Scientist: The target is the acetolactate synthase small subunit from Flavobacterium, or possibly one domain of it: MKEQYTLTFYTEDQMGLVNKTAVIFSRRKISFESFNISLCEINSMYRFTIVVTETFETVRNLTLQIEKIIDVYKCYFSTNAEIVYTQTTLFKVLTHKVTNDSVQQLLQKHNPQYRSLERDYTIFEVTAQETEIDSLAKSLIENGLIELIKSPRIALIKSGKGLRDDFEDL

The starting minibinder has 63 residues: MIKYTEEERGELYDEAYLLFAAMFYAQNILGIKLTKKEAEAFVEEAEEKGITPEELAEELAAQ

Computed backbone of the complex, before any changes:
């Protein structure tokens, strides 16, 4: 049975791991739904966060293969229940459409952050669960949605020690 | 095809712009979220003072 998993691993060699990860996913014919690389709380350490929908066996084997790579410090995978996760989306919408009462009530349910104001359009940010963002996007299509862009998933495992002990730069 | 005359479009956008400007500047300068009704009152106060919603938010932040 396929389920959504979030893979997390750490490396100092971001470009090397981008290439190796792409090859592994390609050879295994695994598509990812989200792929994020960012510096983590430890100086010079990059965290990869990759979302896939696959069987437990497939994800376990993928995790083991990535863990064997020399420059990988840790590699683990998590179910949605084991993580706190979110996605940020920027929405560009016609300004005069957004001021309607029904649209305003919809927007306020999602606690938007207004990021840009122009006469003709407004850009706002919503950080929420992916299903909530999809629902909002559908509602805005007929209410002046011009374009949107979704971030990759960011996620933290609910349990565990983290890598904080080695964080020296403040 | 444009559904409004150029004048009607200008008036609609100016009204919507001022309302959203109140929401935008209250959020980003004052750290508060206005309802539509509160934003309407904010625009009225700015008009009474002869200033923009941005200028009103800046005055209130300085208090």
């Amino acid at each position: 049975m396929k389920e959504q998993y979030t893979l997390t691993f750490y490396t100092e060699d971001q470009m090397g791991l981008v290439n190796k990860t792409a090859v592994i996913f390609s050879r295994r014919k695994i598509s990812f739904e989200s792929f994020n690389i960012s510096l983590c709380e430890i100086n010079s350490m990059y965290r990869f966060t990759i979302v896939v929908t696959e069987t437990f066996e497939t994800v376990r084997n993928l995790t083991l293969q990535i863990e064997k790579i020399i420059d990988v410090y840790k590699c683990y995978f998590s179910t949605n229940a084991e993580i706190v996760y979110t996605q940020t989306t920027l929405f560009k919408v016609l300004t005069h459409k957004v001021t309607n009462d029904s649209v305003q009530q919809l927007l306020q349910k999602h606690n938007p952050q207004y990021r840009s104001l122009e006469r003709d359009y407004t850009i706002f940010e919503v950080t929420a669960q992916e299903t909530e963002i999809d629902s909002l996007a559908k509602s805005l299509i007929e209410n002046g949605l011009i374009e949107l862009i979704k971030s990759p998933r960011i996620a933290l495992i609910k349990s565990g020690k983290g890598l904080r002990d080695d964080f020296e730069d403040l | 095809m444009i559904k409004y005359t150029e004048e009607e479009r200008g008036e609609l956008y100016d009204e919507a712009y001022l309302l959203f400007a109140a929401m935008f500047y209250a959020q980003n300068i004052l750290g508060i979220k206005l309802t539509k009704k509160e934003a309407e009152a904010f625009v009225e106060e700015a008009e009474e003072k002869g200033i923009t919603p941005e200028e009103l938010a800046e005055e209130l932040a300085a208090q």

Where do they meet?

Colleague: Every structure and binding outcome here is computed rather than measured. The binder's first helix lies against a target strand, Q113 to E118, and neighbouring helical residues. Binder Y17, F20 and F24 provide aromatic packing, while Q27 and N28 hydrogen-bond to the backbone of target Y114. Salt bridges join binder D14 to target R119 and binder K36 to target D101.

Scientist: What do D14N, M23L and Q27K do together?

Colleague: Predicted binding is much weaker. N14 lacks the charge that pairs with target R119, L23 reshapes a side chain touching target Q104 and Y114, and K27 replaces the amide bonded to Y114's backbone. Any could contribute, and the mutant cannot be placed reliably. The starting design remains the current lead.

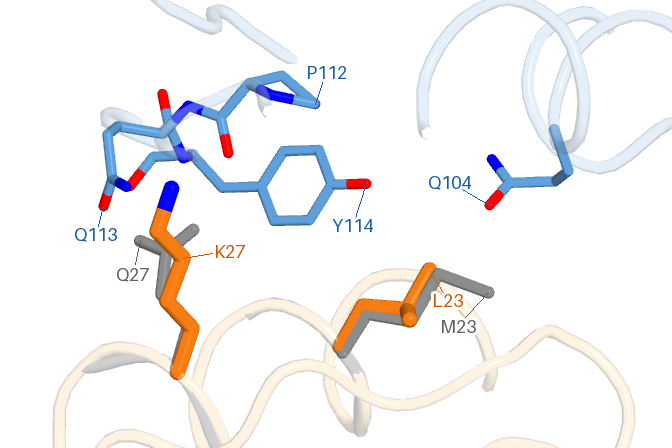
Q27K and M23L overlaid on the earlier pose near target Q104, P112, Q113 and Y114, with old side chains gray, new ones orange and target residues blue. In every panel, a dashed line is a polar contact in that particular model; the text follows the consensus of the predictions, so the two can differ.

Scientist: And I2E with L18F?

Colleague: Computed binding is about the same, so neither is kept. Neither loop position 2 nor helix position 18 touches the target consistently, before or after. Binder G10 loses its backbone hydrogen bond to target R119, with no evident net cost.

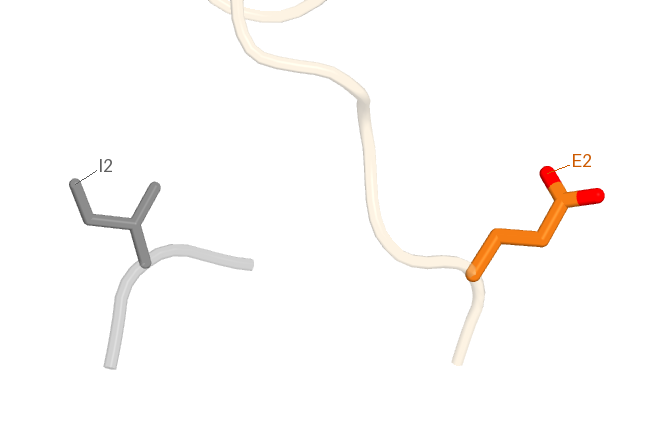
I2E, with the old binder overlaid on the new pose and no target residue nearby.

Scientist: How about Y13E and M23I?

Colleague: The pair is predicted to weaken binding and is dropped. Glutamate replaces a ring resting on target H96 and R119, and branched isoleucine replaces the flexible methionine beside target Q104 and Y114. The new pose is too uncertain to show which matters.

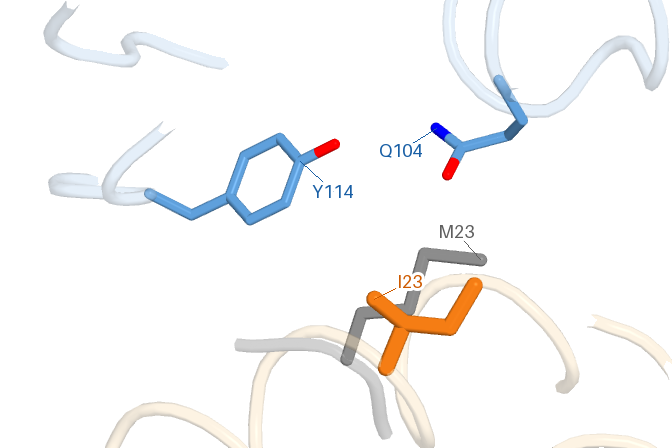
M23I beside target Q104 and Y114.

Scientist: What happens with E15L, L18F and F20M?

Colleague: Predicted binding is much stronger, and this mutant becomes the current lead. Binder F20 sits among target V98, Y114, L117 and T122. In this model, M20 gives up T122 but reaches T95 and T99, so a flexible hydrophobic chain may fit that pocket better than a rigid ring. L15 and F18 make no lasting contact, though they could help indirectly. The gain comes despite binder M23 leaving target Y114 and binder G10 losing its bond to target R119.

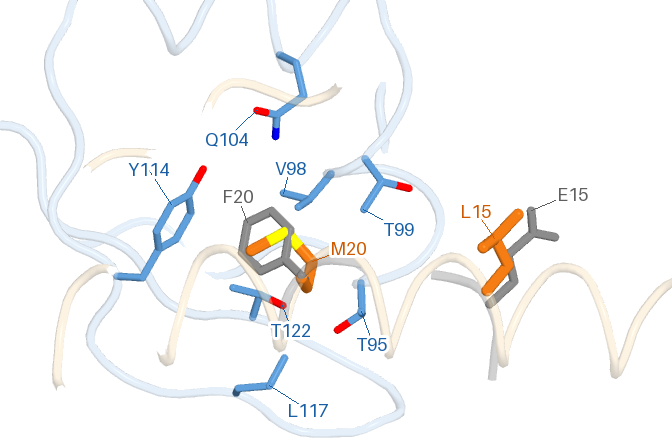
F20M and E15L, with target residues including T95, V98, T99, Y114 and L117.

Scientist: What about Y13E with K33N?

Colleague: Computed binding goes up, and both mutations join the current lead. By now binder Y13 touches only target H96, and E13 keeps that contact. N33 loses the lysine's hydrogen bond to the backbone of target P112, but binder Q27 gains one there while ceasing to pack against target Y114. Glutamate may suit the polar histidine, although Y13E also appears in the earlier, poorer predicted binder, so it cannot take sole credit.

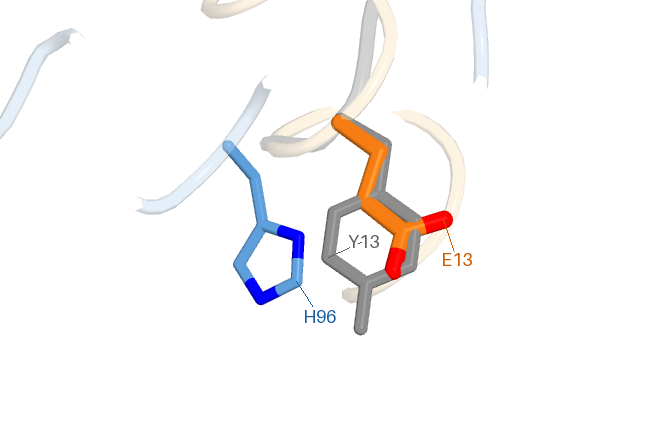
Y13E beside target H96.

Scientist: And Y17D, F24Q and N28I?

Colleague: That mutant is predicted to bind far more weakly. In the current lead, Y17 covers target L117 to R119, F24 covers Y114 to L117, and N28 bonds to Y114's backbone. Polar replacements remove the rings, and isoleucine's side chain cannot hydrogen-bond. This probably undermines the grip along the strand, though no dependable pose emerges.

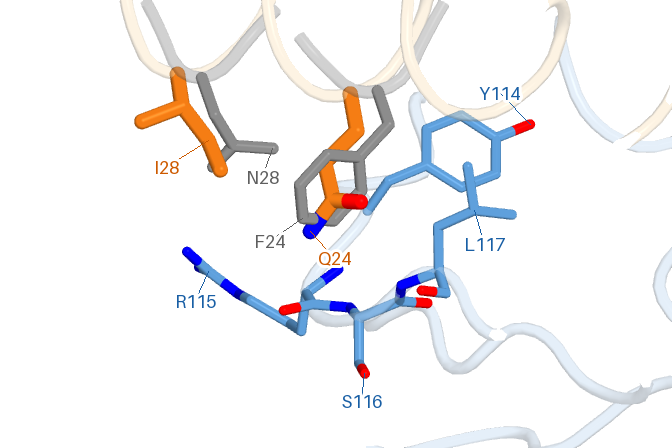
F24Q and N28I along target Y114, R115, S116 and L117.

Scientist: What do I2E, L12P and M23I give?

Colleague: Predicted binding hardly changes, and the current lead stays. Binder position 23 trades target Q104 for Y114, perhaps an even exchange. Positions 2 and 12 have no persistent contact in either design. Proline usually strains a helix, but no net penalty shows here.

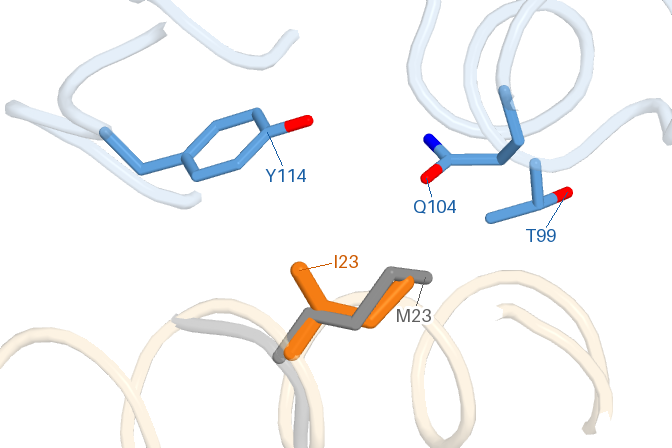
M23I near target T99, Q104 and Y114.

Scientist: And I2E with K37E?

Colleague: Computed binding stays roughly level, so neither is carried forward. Both add negative charge at positions that do not engage the target, one in a loop and one in the second helix.

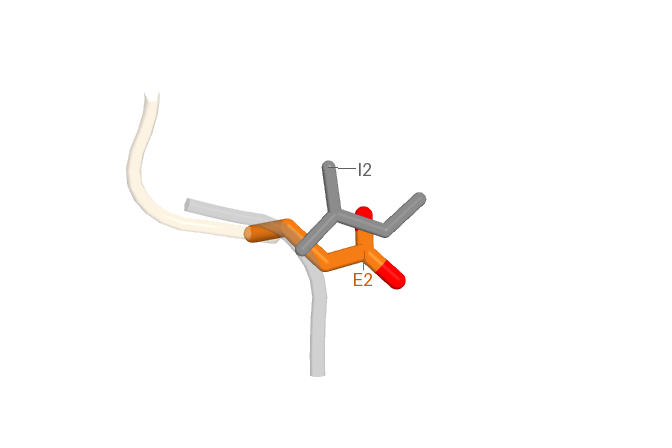
I2E, with no target residue close enough to draw.

Scientist: I2E with E8D?

Colleague: This is about as good a predicted binder as the current lead, which stands. E8D shortens an acidic side chain in the first helix, and both positions stay out of steady contact.

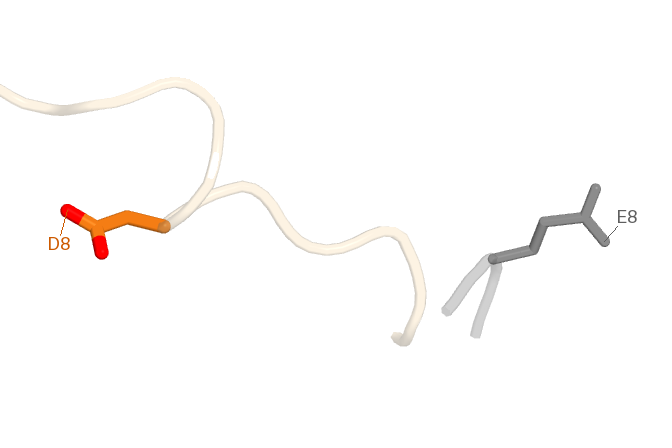
E8D, with the old binder overlaid on the new pose and no target residue nearby.

Scientist: I2E with Y4F?

Colleague: Predicted binding is essentially unchanged, and neither is adopted. Y4F removes a hydroxyl from a loop residue that, like position 2, has no regular target partner.

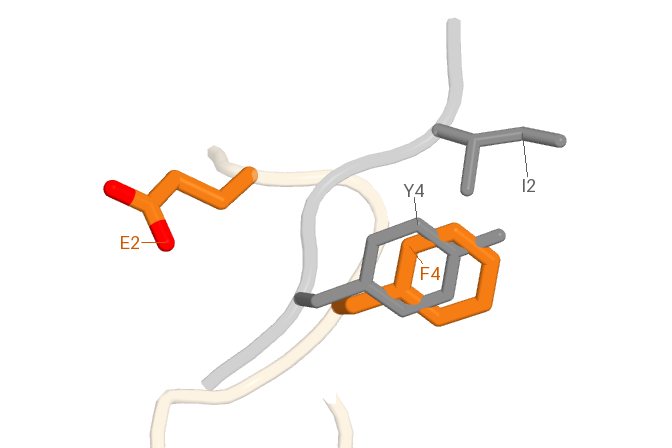
I2E and Y4F away from the target, with the old binder overlaid on the new pose.

Scientist: How do A16K, Y17F and F24I fare?

Colleague: Computed binding goes down sharply. Binder A16 sits against target H96, where a long, charged lysine may not fit. F17 keeps the ring but lacks the hydroxyl, and I24 removes the flat surface spanning target Y114 to L117. Without a trustworthy pose, the cause stays open.

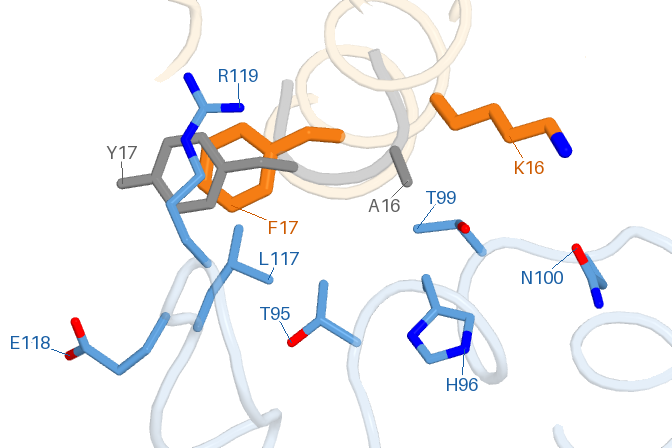
Y17F and A16K, with target residues including T95, H96, L117, E118 and R119.

Scientist: What about E13Q, A21M and Q27F?

Colleague: They make a much poorer predicted binder. Q13 still meets target H96, and M21 presses against target L117, which alanine only grazes. F27 lies against target Q113 and Y114 but cannot make glutamine's hydrogen bonds to the P112 and Y114 backbone. Binder M23 gains target Y114, while binder M20 loses L117 and T122. The added packing apparently cannot make up for those losses.

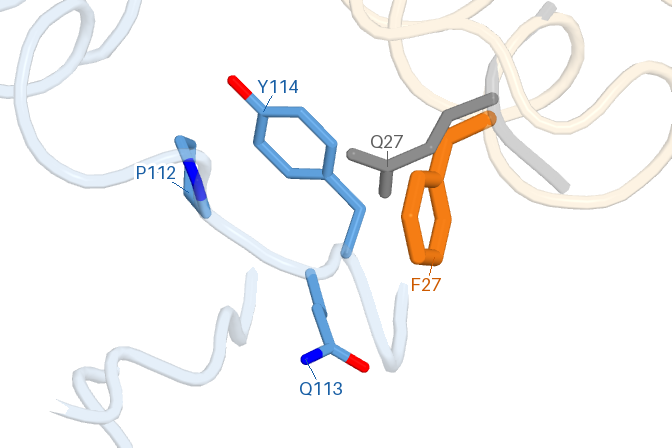
Q27F beside target P112, Q113 and Y114.

Scientist: And M23I with E47S?

Colleague: Computed binding holds about steady, leaving the current lead in place. I23 again swaps target Q104 for Y114, and position 47 in the second helix stays out of steady contact. Isoleucine at 23 seems tolerated in this background, and the contacts do not explain the earlier setback with Y13E.

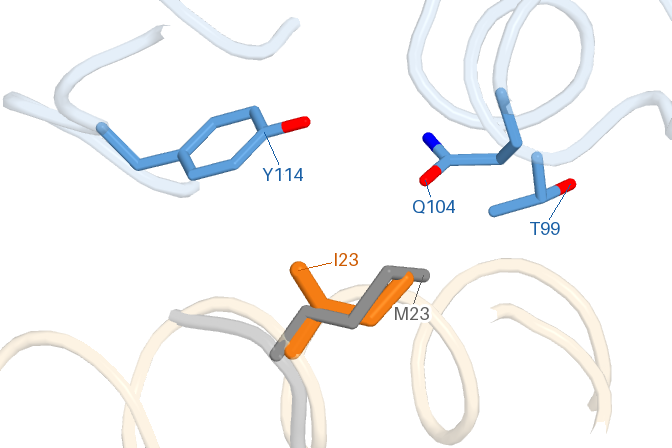
M23I near target T99, Q104 and Y114.

Scientist: What follows from M23F and F24M?

Colleague: They are predicted to weaken binding greatly. F23 keeps the contact with target Q104, but M24 retains only Y114 and L117, losing R115 and S116. Binder Q27 loses target Q113 and its bond to the Y114 backbone, and binder M20 loses target T122. New contacts, from binder Q27 to target Y114 and from binder N33 and L34 to target Q108, seem not to compensate. Moving the ring one position may unsettle the helix on the strand.

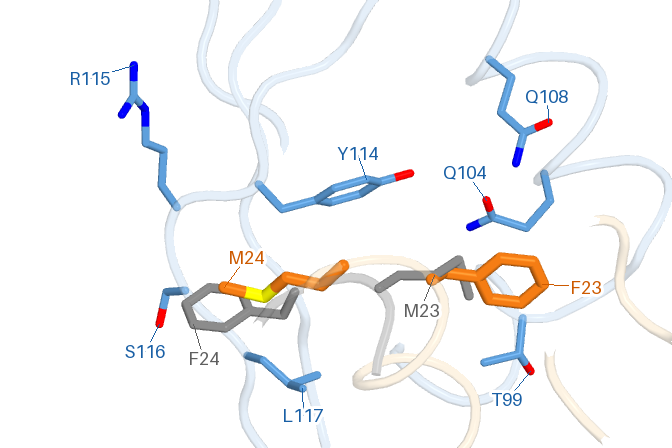
F24M and M23F, with target residues including Q104, Q108 and Y114 to L117.

Scientist: And F24V with Q27I?

Colleague: Predicted binding is far weaker. Valine offers much less surface than F24 lays along the target strand, and isoleucine cannot reproduce Q27's bonds to the target backbone. The pose is unresolved, but hydrophobicity alone seems insufficient here.

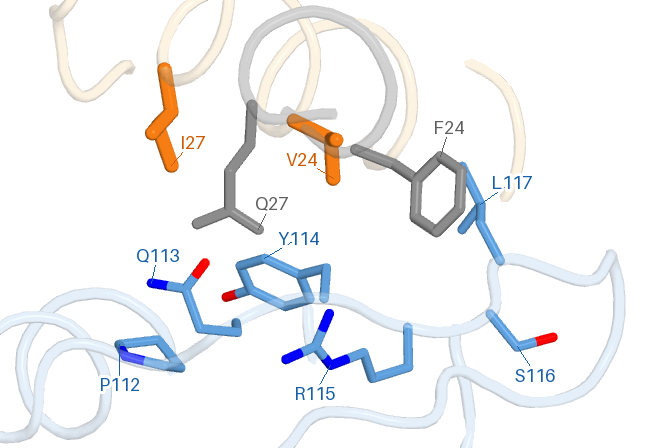
F24V and Q27I along target P112 to L117.

Scientist: How about A21W, Q27N and N28W?

Colleague: Computed binding falls steeply. N27 keeps an amide but may be too short to reach the backbone of target P112 and Y114. W28 removes the neighbouring amide, and W21 may crowd target L117. These are inferences, since the mutant has no reliable placement.

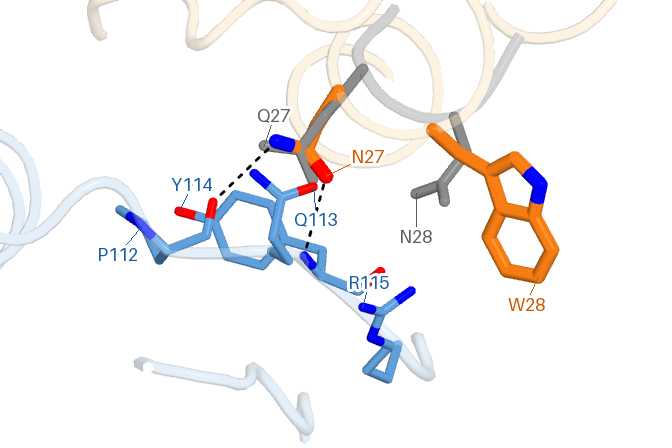
Q27N and N28W near target P112, Q113, Y114 and R115.

Scientist: And Q27K with I32F?

Colleague: This mutant is predicted to bind much more weakly. K27 hydrogen-bonds to target N111 and leans on Y114, but loses the Q113 contact and the bonds to the P112 and Y114 backbone. Binder loop position 32 has no stable contact either way, so Q27K is the likelier cause.

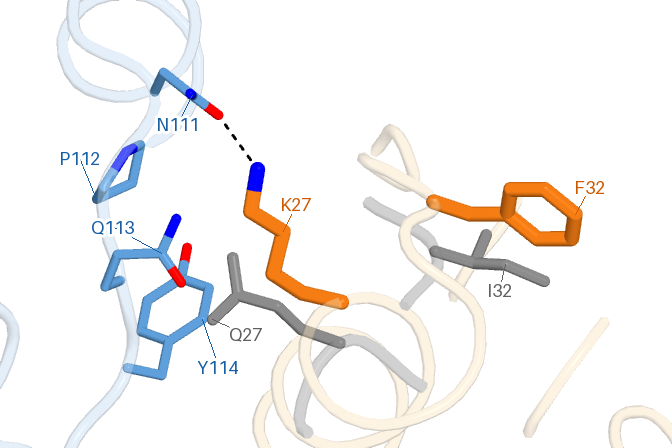
Q27K and I32F, with target N111, P112, Q113 and Y114.

Scientist: Which design is best overall?

Colleague: The one carrying Y13E, E15L, L18F, F20M and K33N, a far better predicted binder than the start, with a confidently modelled interface: MIKYTEEERGELEDLAYFLMAAMFYAQNILGINLTKKEAEAFVEEAEEKGITPEELAEELAAQ

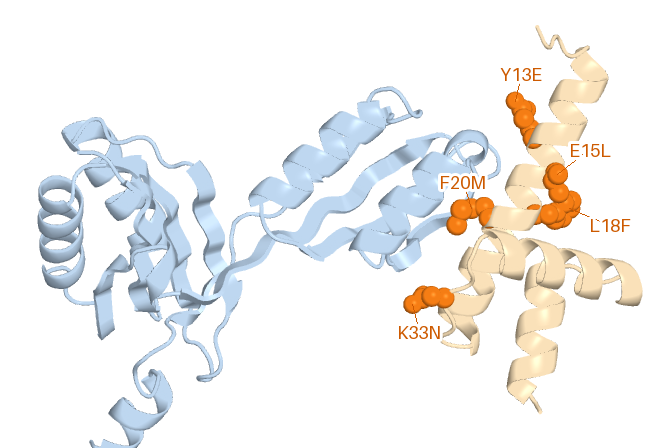
The final complex, with the target pale blue, the binder pale orange and the mutated side chains as orange spheres.

Scientist: So what does this target want from a binder?

Colleague: The predictions favor a helix that both covers the target strand and hydrogen-bonds to its backbone, with aromatic rings at binder positions 17 and 24, glutamine at 27 and asparagine at 28. Flexible, hydrophobic M20 appears to suit the pocket around target V98, Y114 and L117. The best design also sets E13 and small A16 against target H96, L19 against T99 and M23 against Q104, with D14 and K36 forming salt bridges to target R119 and D101.

Because the mutations come in groups, these individual preferences are inferred. Still, every mutant replacing F24 or Q27 is a much poorer predicted binder, so the predictions argue against changing them and, less directly, against adding bulk at 16, 21 or 28. Mutants altered only outside the interface leave computed binding about where it is.